# Minibinder design against a CarD-like/TRCF domain protein

The target was the CarD-like/TRCF RNAP-interacting domain-containing protein from Coprobacillus cateniformis.

Target sequence: MYDQNDYIVYQDGIARVIEVENNQVIIEDYISQEIKNINHHHIIRKICSLETIKDILERIEFIRTVYAPQKKVLEELYQEAMMKYDELEWVKVIKSVYVREKMKKAYSFERAYRIQAEHFLNSEISILLQIPEEEVNQYIINSIHENG

Starting minibinder: SEEEAEELREELKERRSRIFKKALAIAKEQGDEEGVELVTAFSKITRSAFEKRLEEAESAEEAESVFASHLSLLRALARALDGDDAEEILSVLD

Here is the predicted structure of the unmutated complex.
Amino acid sequence: MYDQNDYIVYQDGIARVIEVENNQVIIEDYISQEIKNINHHHIIRKICSLETIKDILERIEFIRTVYAPQKKVLEELYQEAMMKYDELEWVKVIKSVYVREKMKKAYSFERAYRIQAEHFLNSEISILLQIPEEEVNQYIINSIHENG
Amino acid sequence: SEEEAEELREELKERRSRIFKKALAIAKEQGDEEGVELVTAFSKITRSAFEKRLEEAESAEEAESVFASHLSLLRALARALDGDDAEEILSVLD
Repeated sequence: MYDQNDYIVYQDGIARVIEVENNQVIIEDYISQEIKNINHHHIIRKICSLETIKDILERIEFIRTVYAPQKKVLEELYQEAMMKYDELEWVKVIKSVYVREKMKKAYSFERAYRIQAEHFLNSEISILLQIPEEEVNQYIINSIHENG
Repeated sequence: SEEEAEELREELKERRSRIFKKALAIAKEQGDEEGVELVTAFSKITRSAFEKRLEEAESAEEAESVFASHLSLLRALARALDGDDAEEILSVLD
């Protein structure tokens, strides 16, 4: 159940609910600003609470990174993480890729998954903390510890 | 009709392909080797979901909405590229 001006997670991003009509929801995508009708089945959930985001970021140094020695397995682990549509999983992807990028060991597909995870998470953080979306990456990076 | 729906799906797949080809060309012209690899990988990891959602669309309106939503991810890609690449690719998406 969604109300006007709720923020929701849907298949391709974060959006604001403009209007709810029967089985349709009119949304405005946060990044593209595009207004469109979607079936309510395409909405995954409301965005999380500010408290949830703050808790995750405070504990970010303790969040385990994703790793597997075989490239194909690592790719599958990232894909599995993204399909959960979960803030902790998005942070795991971002942190994992950041650490490996600093060591110049990240594959291009890892960077691609980081961009995808950032698309969801950065929109959510931008909304919840009221900071410009383009400033969120530095905010997250400042929270990350490097683990060797 | 099913024939009209299939034409639209193929058109939208081709529009996506053209966008990625343009993004790739921009990165190549700028000499951004990392950007070329990133555009390629991003196209690969997002294609299956995009095509699946197009096949699941029940109307032309829904199919266009799937494409428009996919553009949000493409803008995220553009912003992740080098500043010169990013601006040029964003203008292509508009």

All structures and binding effects described here were computed, and none was measured.

Candidate 1. Our model estimated that Ile45Thr/Ala49Gln/Ala68Ser greatly boosted binding. In the binder's second helix, Ile45 had rested against target Ala112 and Tyr113. Thr45 lay against target Phe109 and Tyr113 and hydrogen-bonded to Gln116, suggesting that this spot suits a small side chain that can both pack and offer a hydroxyl. Gln49 only grazed target Tyr85, while Ser68, in the third helix, gained a backbone hydrogen bond with target Lys36. All three changes were carried forward, their separate contributions unknown.

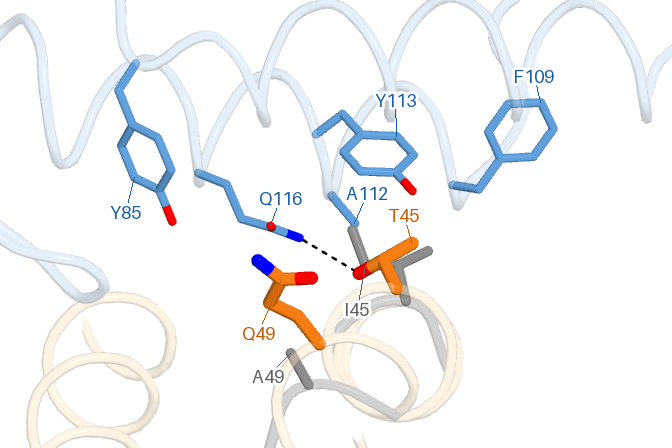
Ile45Thr and Ala49Gln near target Tyr85, Phe109, Tyr113 and Gln116, with old side chains gray, new ones orange and target residues blue. Dashes in these pictures mark polar contacts in a single prediction; only those that persist from model to model count as bonds in the text.

Candidate 2. With Phe42Tyr/Arg53Ser/Ser65Asn in place, the binder was predicted to bind far worse than the best design so far. Phe42 had packed against target Ala112 and Ile115, and Arg53 had formed a salt bridge with target Asp12. The variant could not be placed reliably on the target, so its contacts offered no explanation.

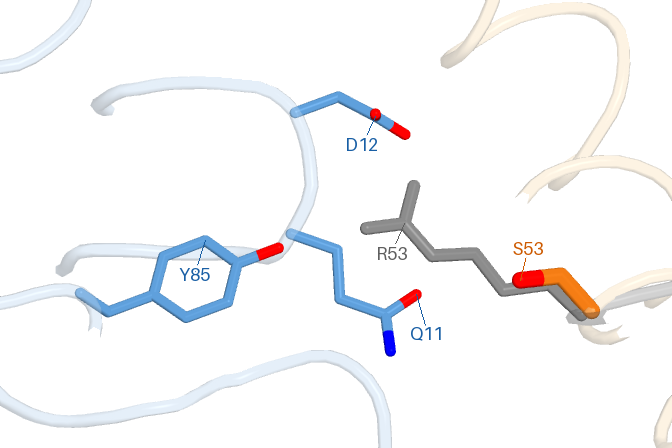
Arg53Ser laid onto the earlier design's pose, beside target Gln11, Asp12 and Tyr85.

Candidate 3. The Gln30Ala/Phe42Tyr/Glu87Ala mutant looked like a step backward in the prediction. Binder positions 30 and 87 had no stable target contacts before or after. Tyr42 kept the packing against target Ala112 and Ile115 and reached Gln116, but binder Thr45 lost target Phe109. The added hydroxyl may fit poorly in this largely nonpolar patch.

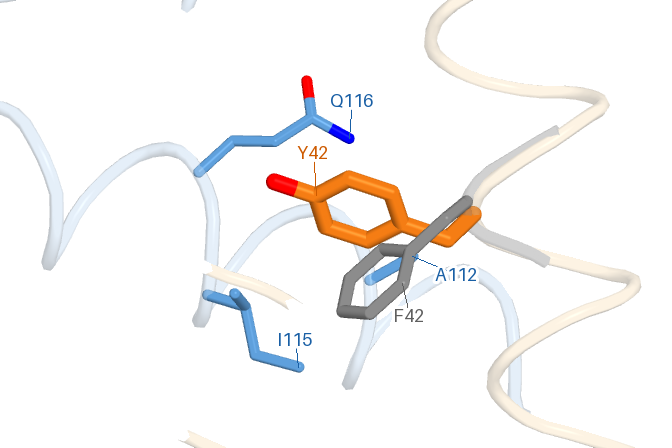
Phe42Tyr beside target Ala112, Ile115 and Gln116.

Candidate 4. Our model estimated that Thr45Ile/Ser68Ala/Arg79Lys sharply diminished binding. Ile45 touched target Gln116 but had no hydroxyl to bond with it, and Ala68 lost the link to target Lys36. Arg79 had hydrogen-bonded to the backbone of target Ile31, whereas the shorter Lys79 found no lasting partner. Any of these losses could have mattered.

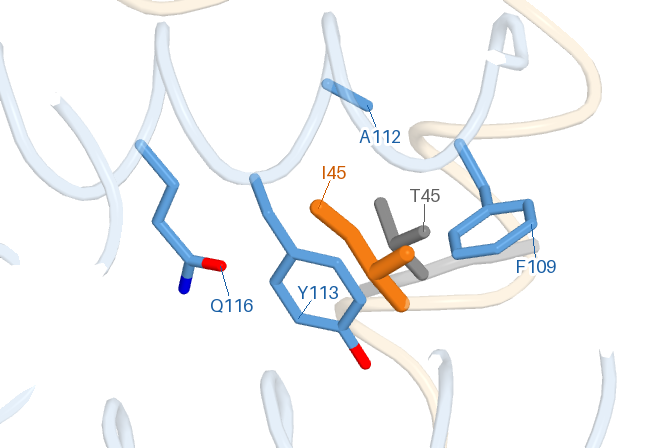
Thr45Ile among target Phe109, Ala112, Tyr113 and Gln116.

Candidate 5. With Val66Ile/Ser69Arg in place, predicted binding was much weaker, and no dependable pose emerged. In the third helix, Val66 had only brushed target His42, while Ser69 had hydrogen-bonded to target Asp12. Arginine can pair with aspartate, but there may have been too little room for it.

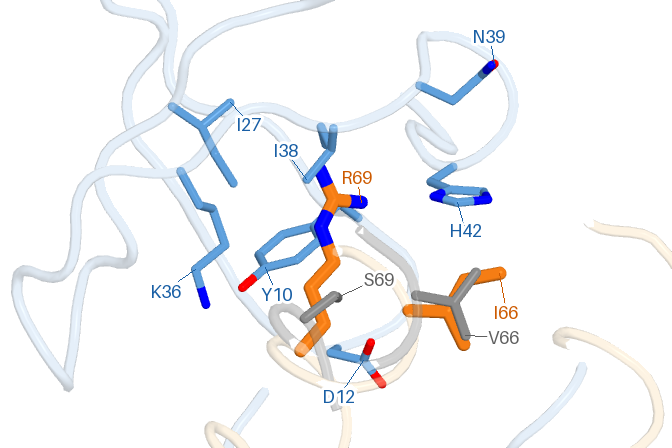
Val66Ile and Ser69Arg laid onto the earlier design's pose, near target Tyr10, Asp12, Lys36 and His42.

Candidate 6. The Arg53Ser/Ser65Asn mutant was computed to be a step backward. Ser53 hydrogen-bonded to target Gln11 but gave up the arginine's salt bridge with Asp12 and hydrogen bond to Tyr85. Asn65 bonded to the backbone of target Asn37, which Ser65 had barely reached. The new bonds may not have offset the losses, which included binder Thr45's contact with target Phe109.

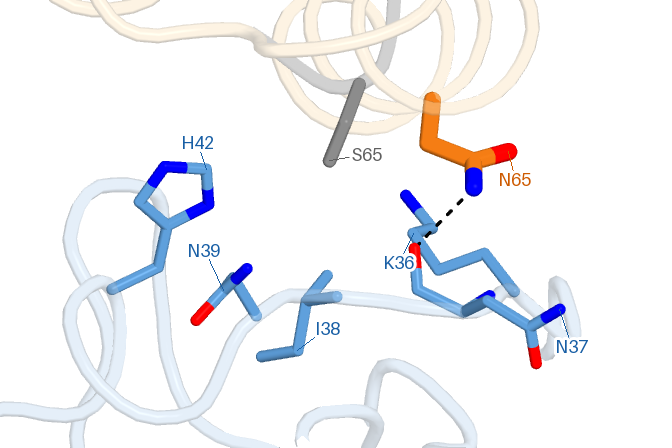
Ser65Asn beside target Asn37, Ile38, Asn39 and His42.

Candidate 7. Our model estimated that Phe42Tyr/Ser65Asn greatly diminished binding. Tyr42 again added target Gln116 to its neighbors, and Asn65 both packed and hydrogen-bonded with target Asn37. These gains did not explain the decline. Every candidate containing Tyr42 had fared worse, which cast suspicion on it, although it was never tried alone.

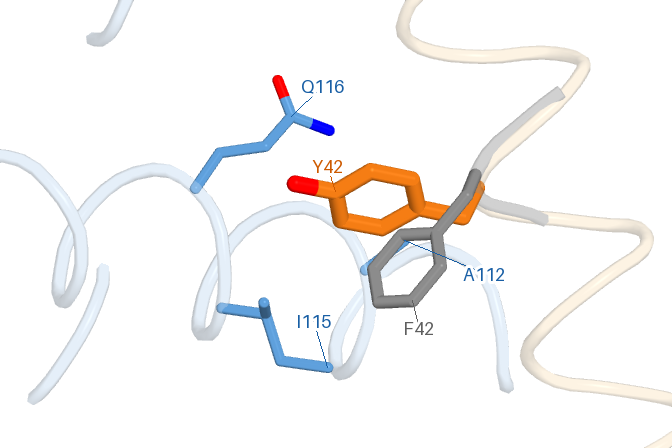
Phe42Tyr with target Ala112, Ile115 and Gln116.

Candidate 8. With Val66Glu/His70Tyr in place, the binder was expected to bind worse. Glu66 turned a glancing contact with target His42 into a hydrogen bond, while Tyr70 lost the histidine's faint touch on target Asp12. Elsewhere, binder Arg53, Ser68 and Arg79 lost contacts with target Tyr85, Lys36 and Ile31, respectively, perhaps outweighing the new bond.

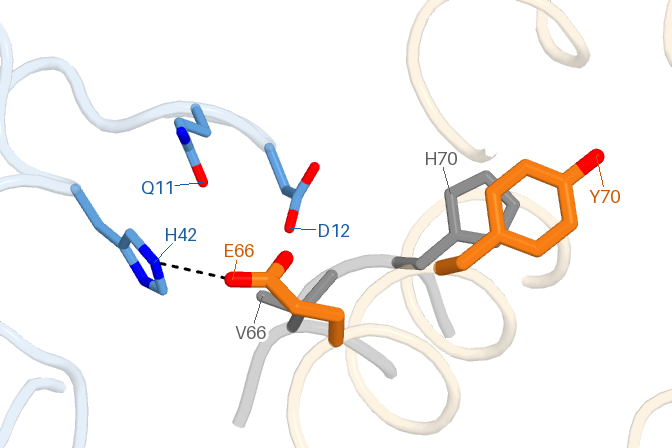
Val66Glu and His70Tyr near target Gln11, Asp12 and His42.

Candidate 9. The Thr45Ile/Arg79Lys mutant looked like a large step backward in the model. As in candidate 4, the hydrogen bonds to target Gln116 and the Ile31 backbone disappeared. Binder Ser68 was retained this time but still lost its bond with target Lys36. Ser68Ala was therefore not needed for a steep decline, though the two remaining changes could not be separated.

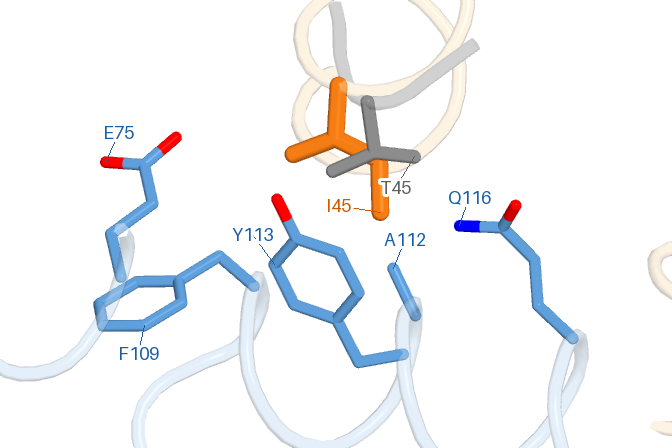
Thr45Ile near target Glu75, Phe109, Ala112, Tyr113 and Gln116.

Candidate 10. Our model estimated that Arg18Ser/Arg53Ser boosted binding. Position 18, in the first helix, made no stable target contact with either side chain. Ser53 again traded the arginine's interactions for a hydrogen bond to target Gln11, while binder Glu62 and Leu77 gained packing against target Asn39 and His119, respectively. Since Ser53 had also appeared in poorer candidates, its effect seemed to depend on context, but the salt bridge to target Asp12 was evidently dispensable. Both changes were carried forward.

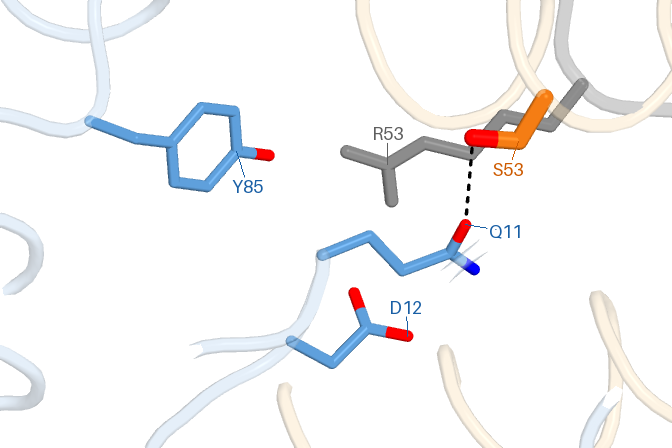
Arg53Ser beside target Gln11, Asp12 and Tyr85.

Candidate 11. With Thr45Phe/Leu73Arg in place, predicted binding fell far below that of the updated design, and the pose was unreliable. Phenylalanine could not supply threonine's hydrogen bond to target Gln116, and arginine put a long, charged chain where Leu73 had nestled against target Asp12 and His119. Crowding at either site was a possible cause.

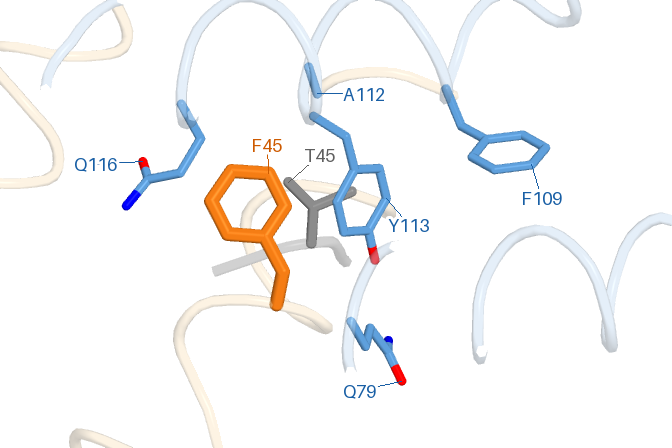
Thr45Phe among target Gln79, Phe109, Ala112, Tyr113 and Gln116.

Candidate 12. The Thr45Ile/Gln49Asp mutant was predicted to be a major setback. Asp49 hydrogen-bonded to target Tyr85, which Gln49 had only skimmed, but Ile45 again lost Phe109 and the bond to Gln116. Binder Leu38 also parted from target Ile115. This decline came with Arg79 intact, strengthening the inference that position 45 preferred threonine.

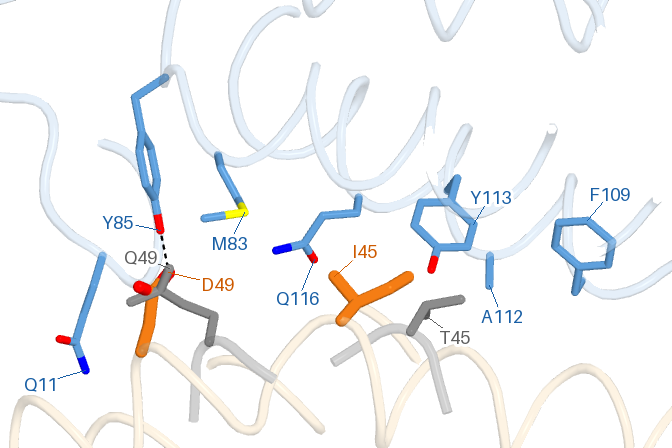
Thr45Ile and Gln49Asp near target Tyr85, Phe109, Tyr113 and Gln116.

Candidate 13. Our model estimated that Val66Pro/Ala76Tyr/Ala80Glu severely diminished binding, and it found no convincing pose. All three changes lay in the third helix, which proline could distort. Tyr76 added bulk where alanine had just reached target Ile31 and His119, and Glu80 added charge where alanine had packed against nonpolar target Ile115. None could be singled out.

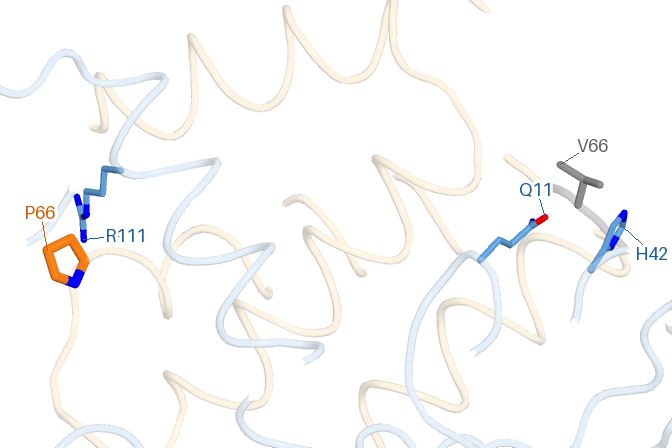
Val66Pro laid onto the earlier design's pose, with target Gln11, His42 and Arg111.

Candidate 14. With Glu34Gln/Thr45Trp in place, the binder was expected to bind much worse. Neutral Gln34 touched target Ser108 but lost the glutamate's salt bridge to Arg111. Trp45 packed against target Met82, Tyr113 and Gln116 without threonine's hydrogen bond. The pose shifted, and binder Leu38 and Phe42 both left target Ile115, possibly displaced by the large ring.

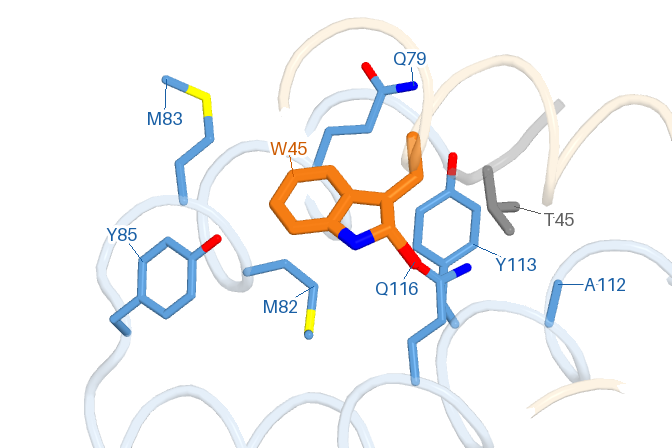
Thr45Trp among target Met82, Ala112, Tyr113 and Gln116.

Candidate 15. The Ala41Ile/Ser69Arg/Ser72Tyr mutant looked far poorer in the prediction and had no trustworthy placement. Ala41 had rested on target Ser108, Ser69 had bonded to target Asp12, and Ser72 to target Glu34 and Lys36. Enlarging all three may have kept the binder's helices from approaching closely.

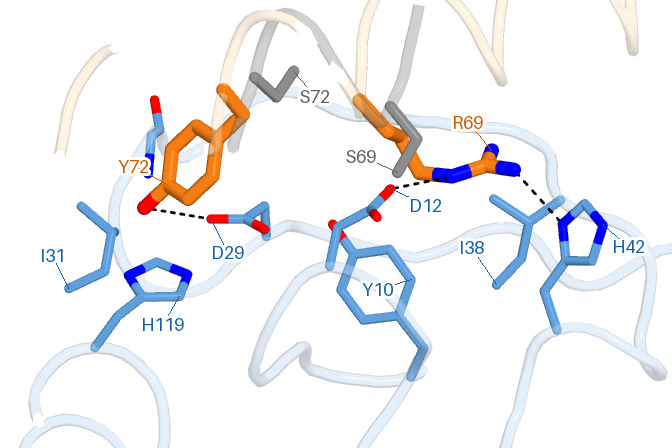
Ser69Arg and Ser72Tyr near target Tyr10, Asp12, Asp29, Ile31 and His119.

Candidate 16. Our model estimated that Arg75Asn/Leu77Tyr diminished binding. The short, neutral Asn75 lost the salt bridge to target Glu34. Tyr77 kept the leucine's contacts with target Gln116 and His119 but not Ile115. The pose shifted and binder Leu38 also lost target Ile115, so both charge pairing and nonpolar packing appeared to suffer.

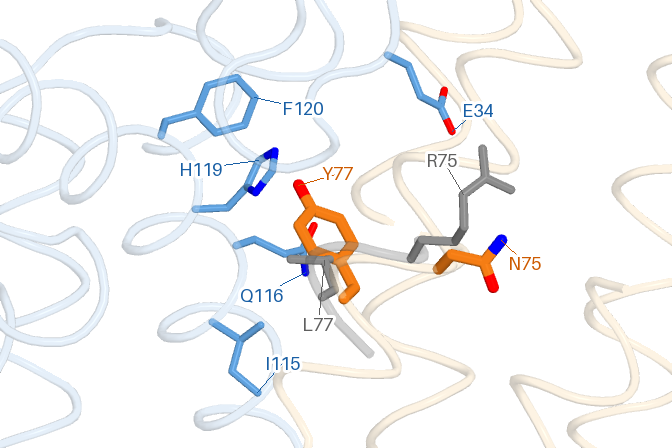
Arg75Asn and Leu77Tyr near target Glu34, Ile115, Gln116 and His119.

Candidate 17. With Glu34Asp/Ser69Met in place, modelled binding was far weaker. Binder Asp34 kept its charge but lost the salt bridge to target Arg111, presumably for lack of reach. Met69 exchanged serine's hydrogen bond to target Asp12 for packing against Tyr10 and Ile38. Together with the Arg69 candidates, this suggested a preference for a small polar residue there.

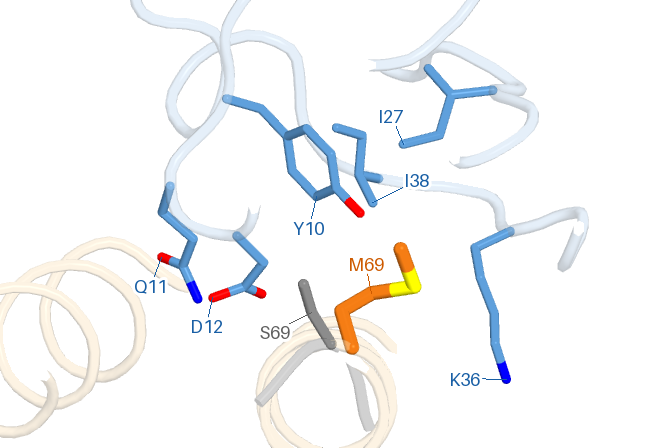
Ser69Met among target Tyr10, Asp12, Lys36 and Ile38.

Candidate 18. The Ser65Asn/Asp94Asn mutant looked like an improvement in the model. Ser65 had by then been hydrogen-bonded to the backbone of target Asn37, whereas Asn65 only brushed Gln24 and Asn37. Position 94, at the binder's C-terminus, lost a negative charge and had no stable target contact in either form. The contacts did not explain the gain, and Asn65 had earlier appeared in poorer candidates. Both changes were kept.

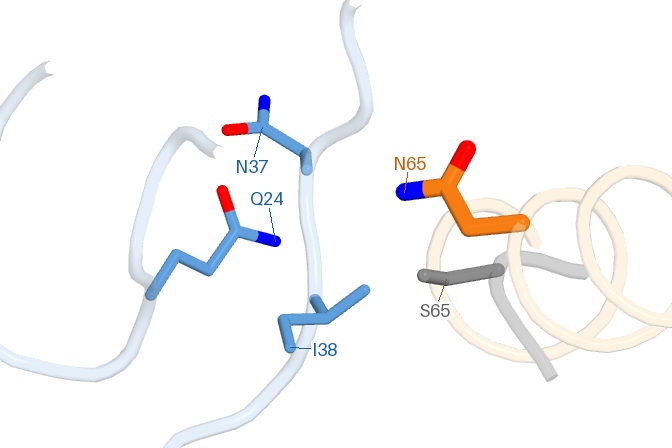
Ser65Asn beside target Gln24, Asn37 and Ile38.

Candidate 18 was the best design overall, with a confidently modelled interface and far better predicted binding than the start. It carried Arg18Ser/Ile45Thr/Ala49Gln/Arg53Ser/Ser65Asn/Ala68Ser/Asp94Asn.

Final sequence: SEEEAEELREELKERRSSIFKKALAIAKEQGDEEGVELVTAFSKTTRSQFEKSLEEAESAEEAENVFSSHLSLLRALARALDGDDAEEILSVLN

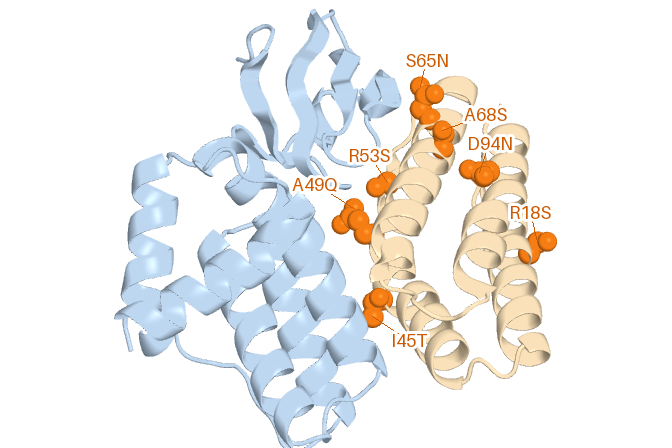
The final complex, with the target pale blue, the binder pale orange and side chains that differ from the start as orange spheres.

The predictions favored a binder whose second and third helices covered target Ala112, Ile115 and His119 with nonpolar side chains: Leu38, Phe42, Leu73, Leu77 and Ala80, with a small Ala41 against target Ser108. At binder position 45 they favored threonine, packing against target Phe109 and Tyr113 while hydrogen-bonding to Gln116.

Among the binder's polar contacts, they favored small serines at 69, facing target Asp12 and Lys36, and at 72, facing target Glu34. Long, charged Arg75 and Arg79 reached target Glu34 and Glu133, respectively. The final interface also paired binder Lys44, Ser53 and Glu62 with target Glu75, Gln11 and Asn39, in that order.

Since changes always came in groups, the cautions were inferences. The predictions disfavored designs with tyrosine at 42, larger hydrophobic residues at 45, long side chains at 69, added bulk or charge along the third helix's packing face, or replacements for binder Glu34, Arg75 and Arg79. A new contact often accompanied weaker predicted binding, especially when existing ones were lost.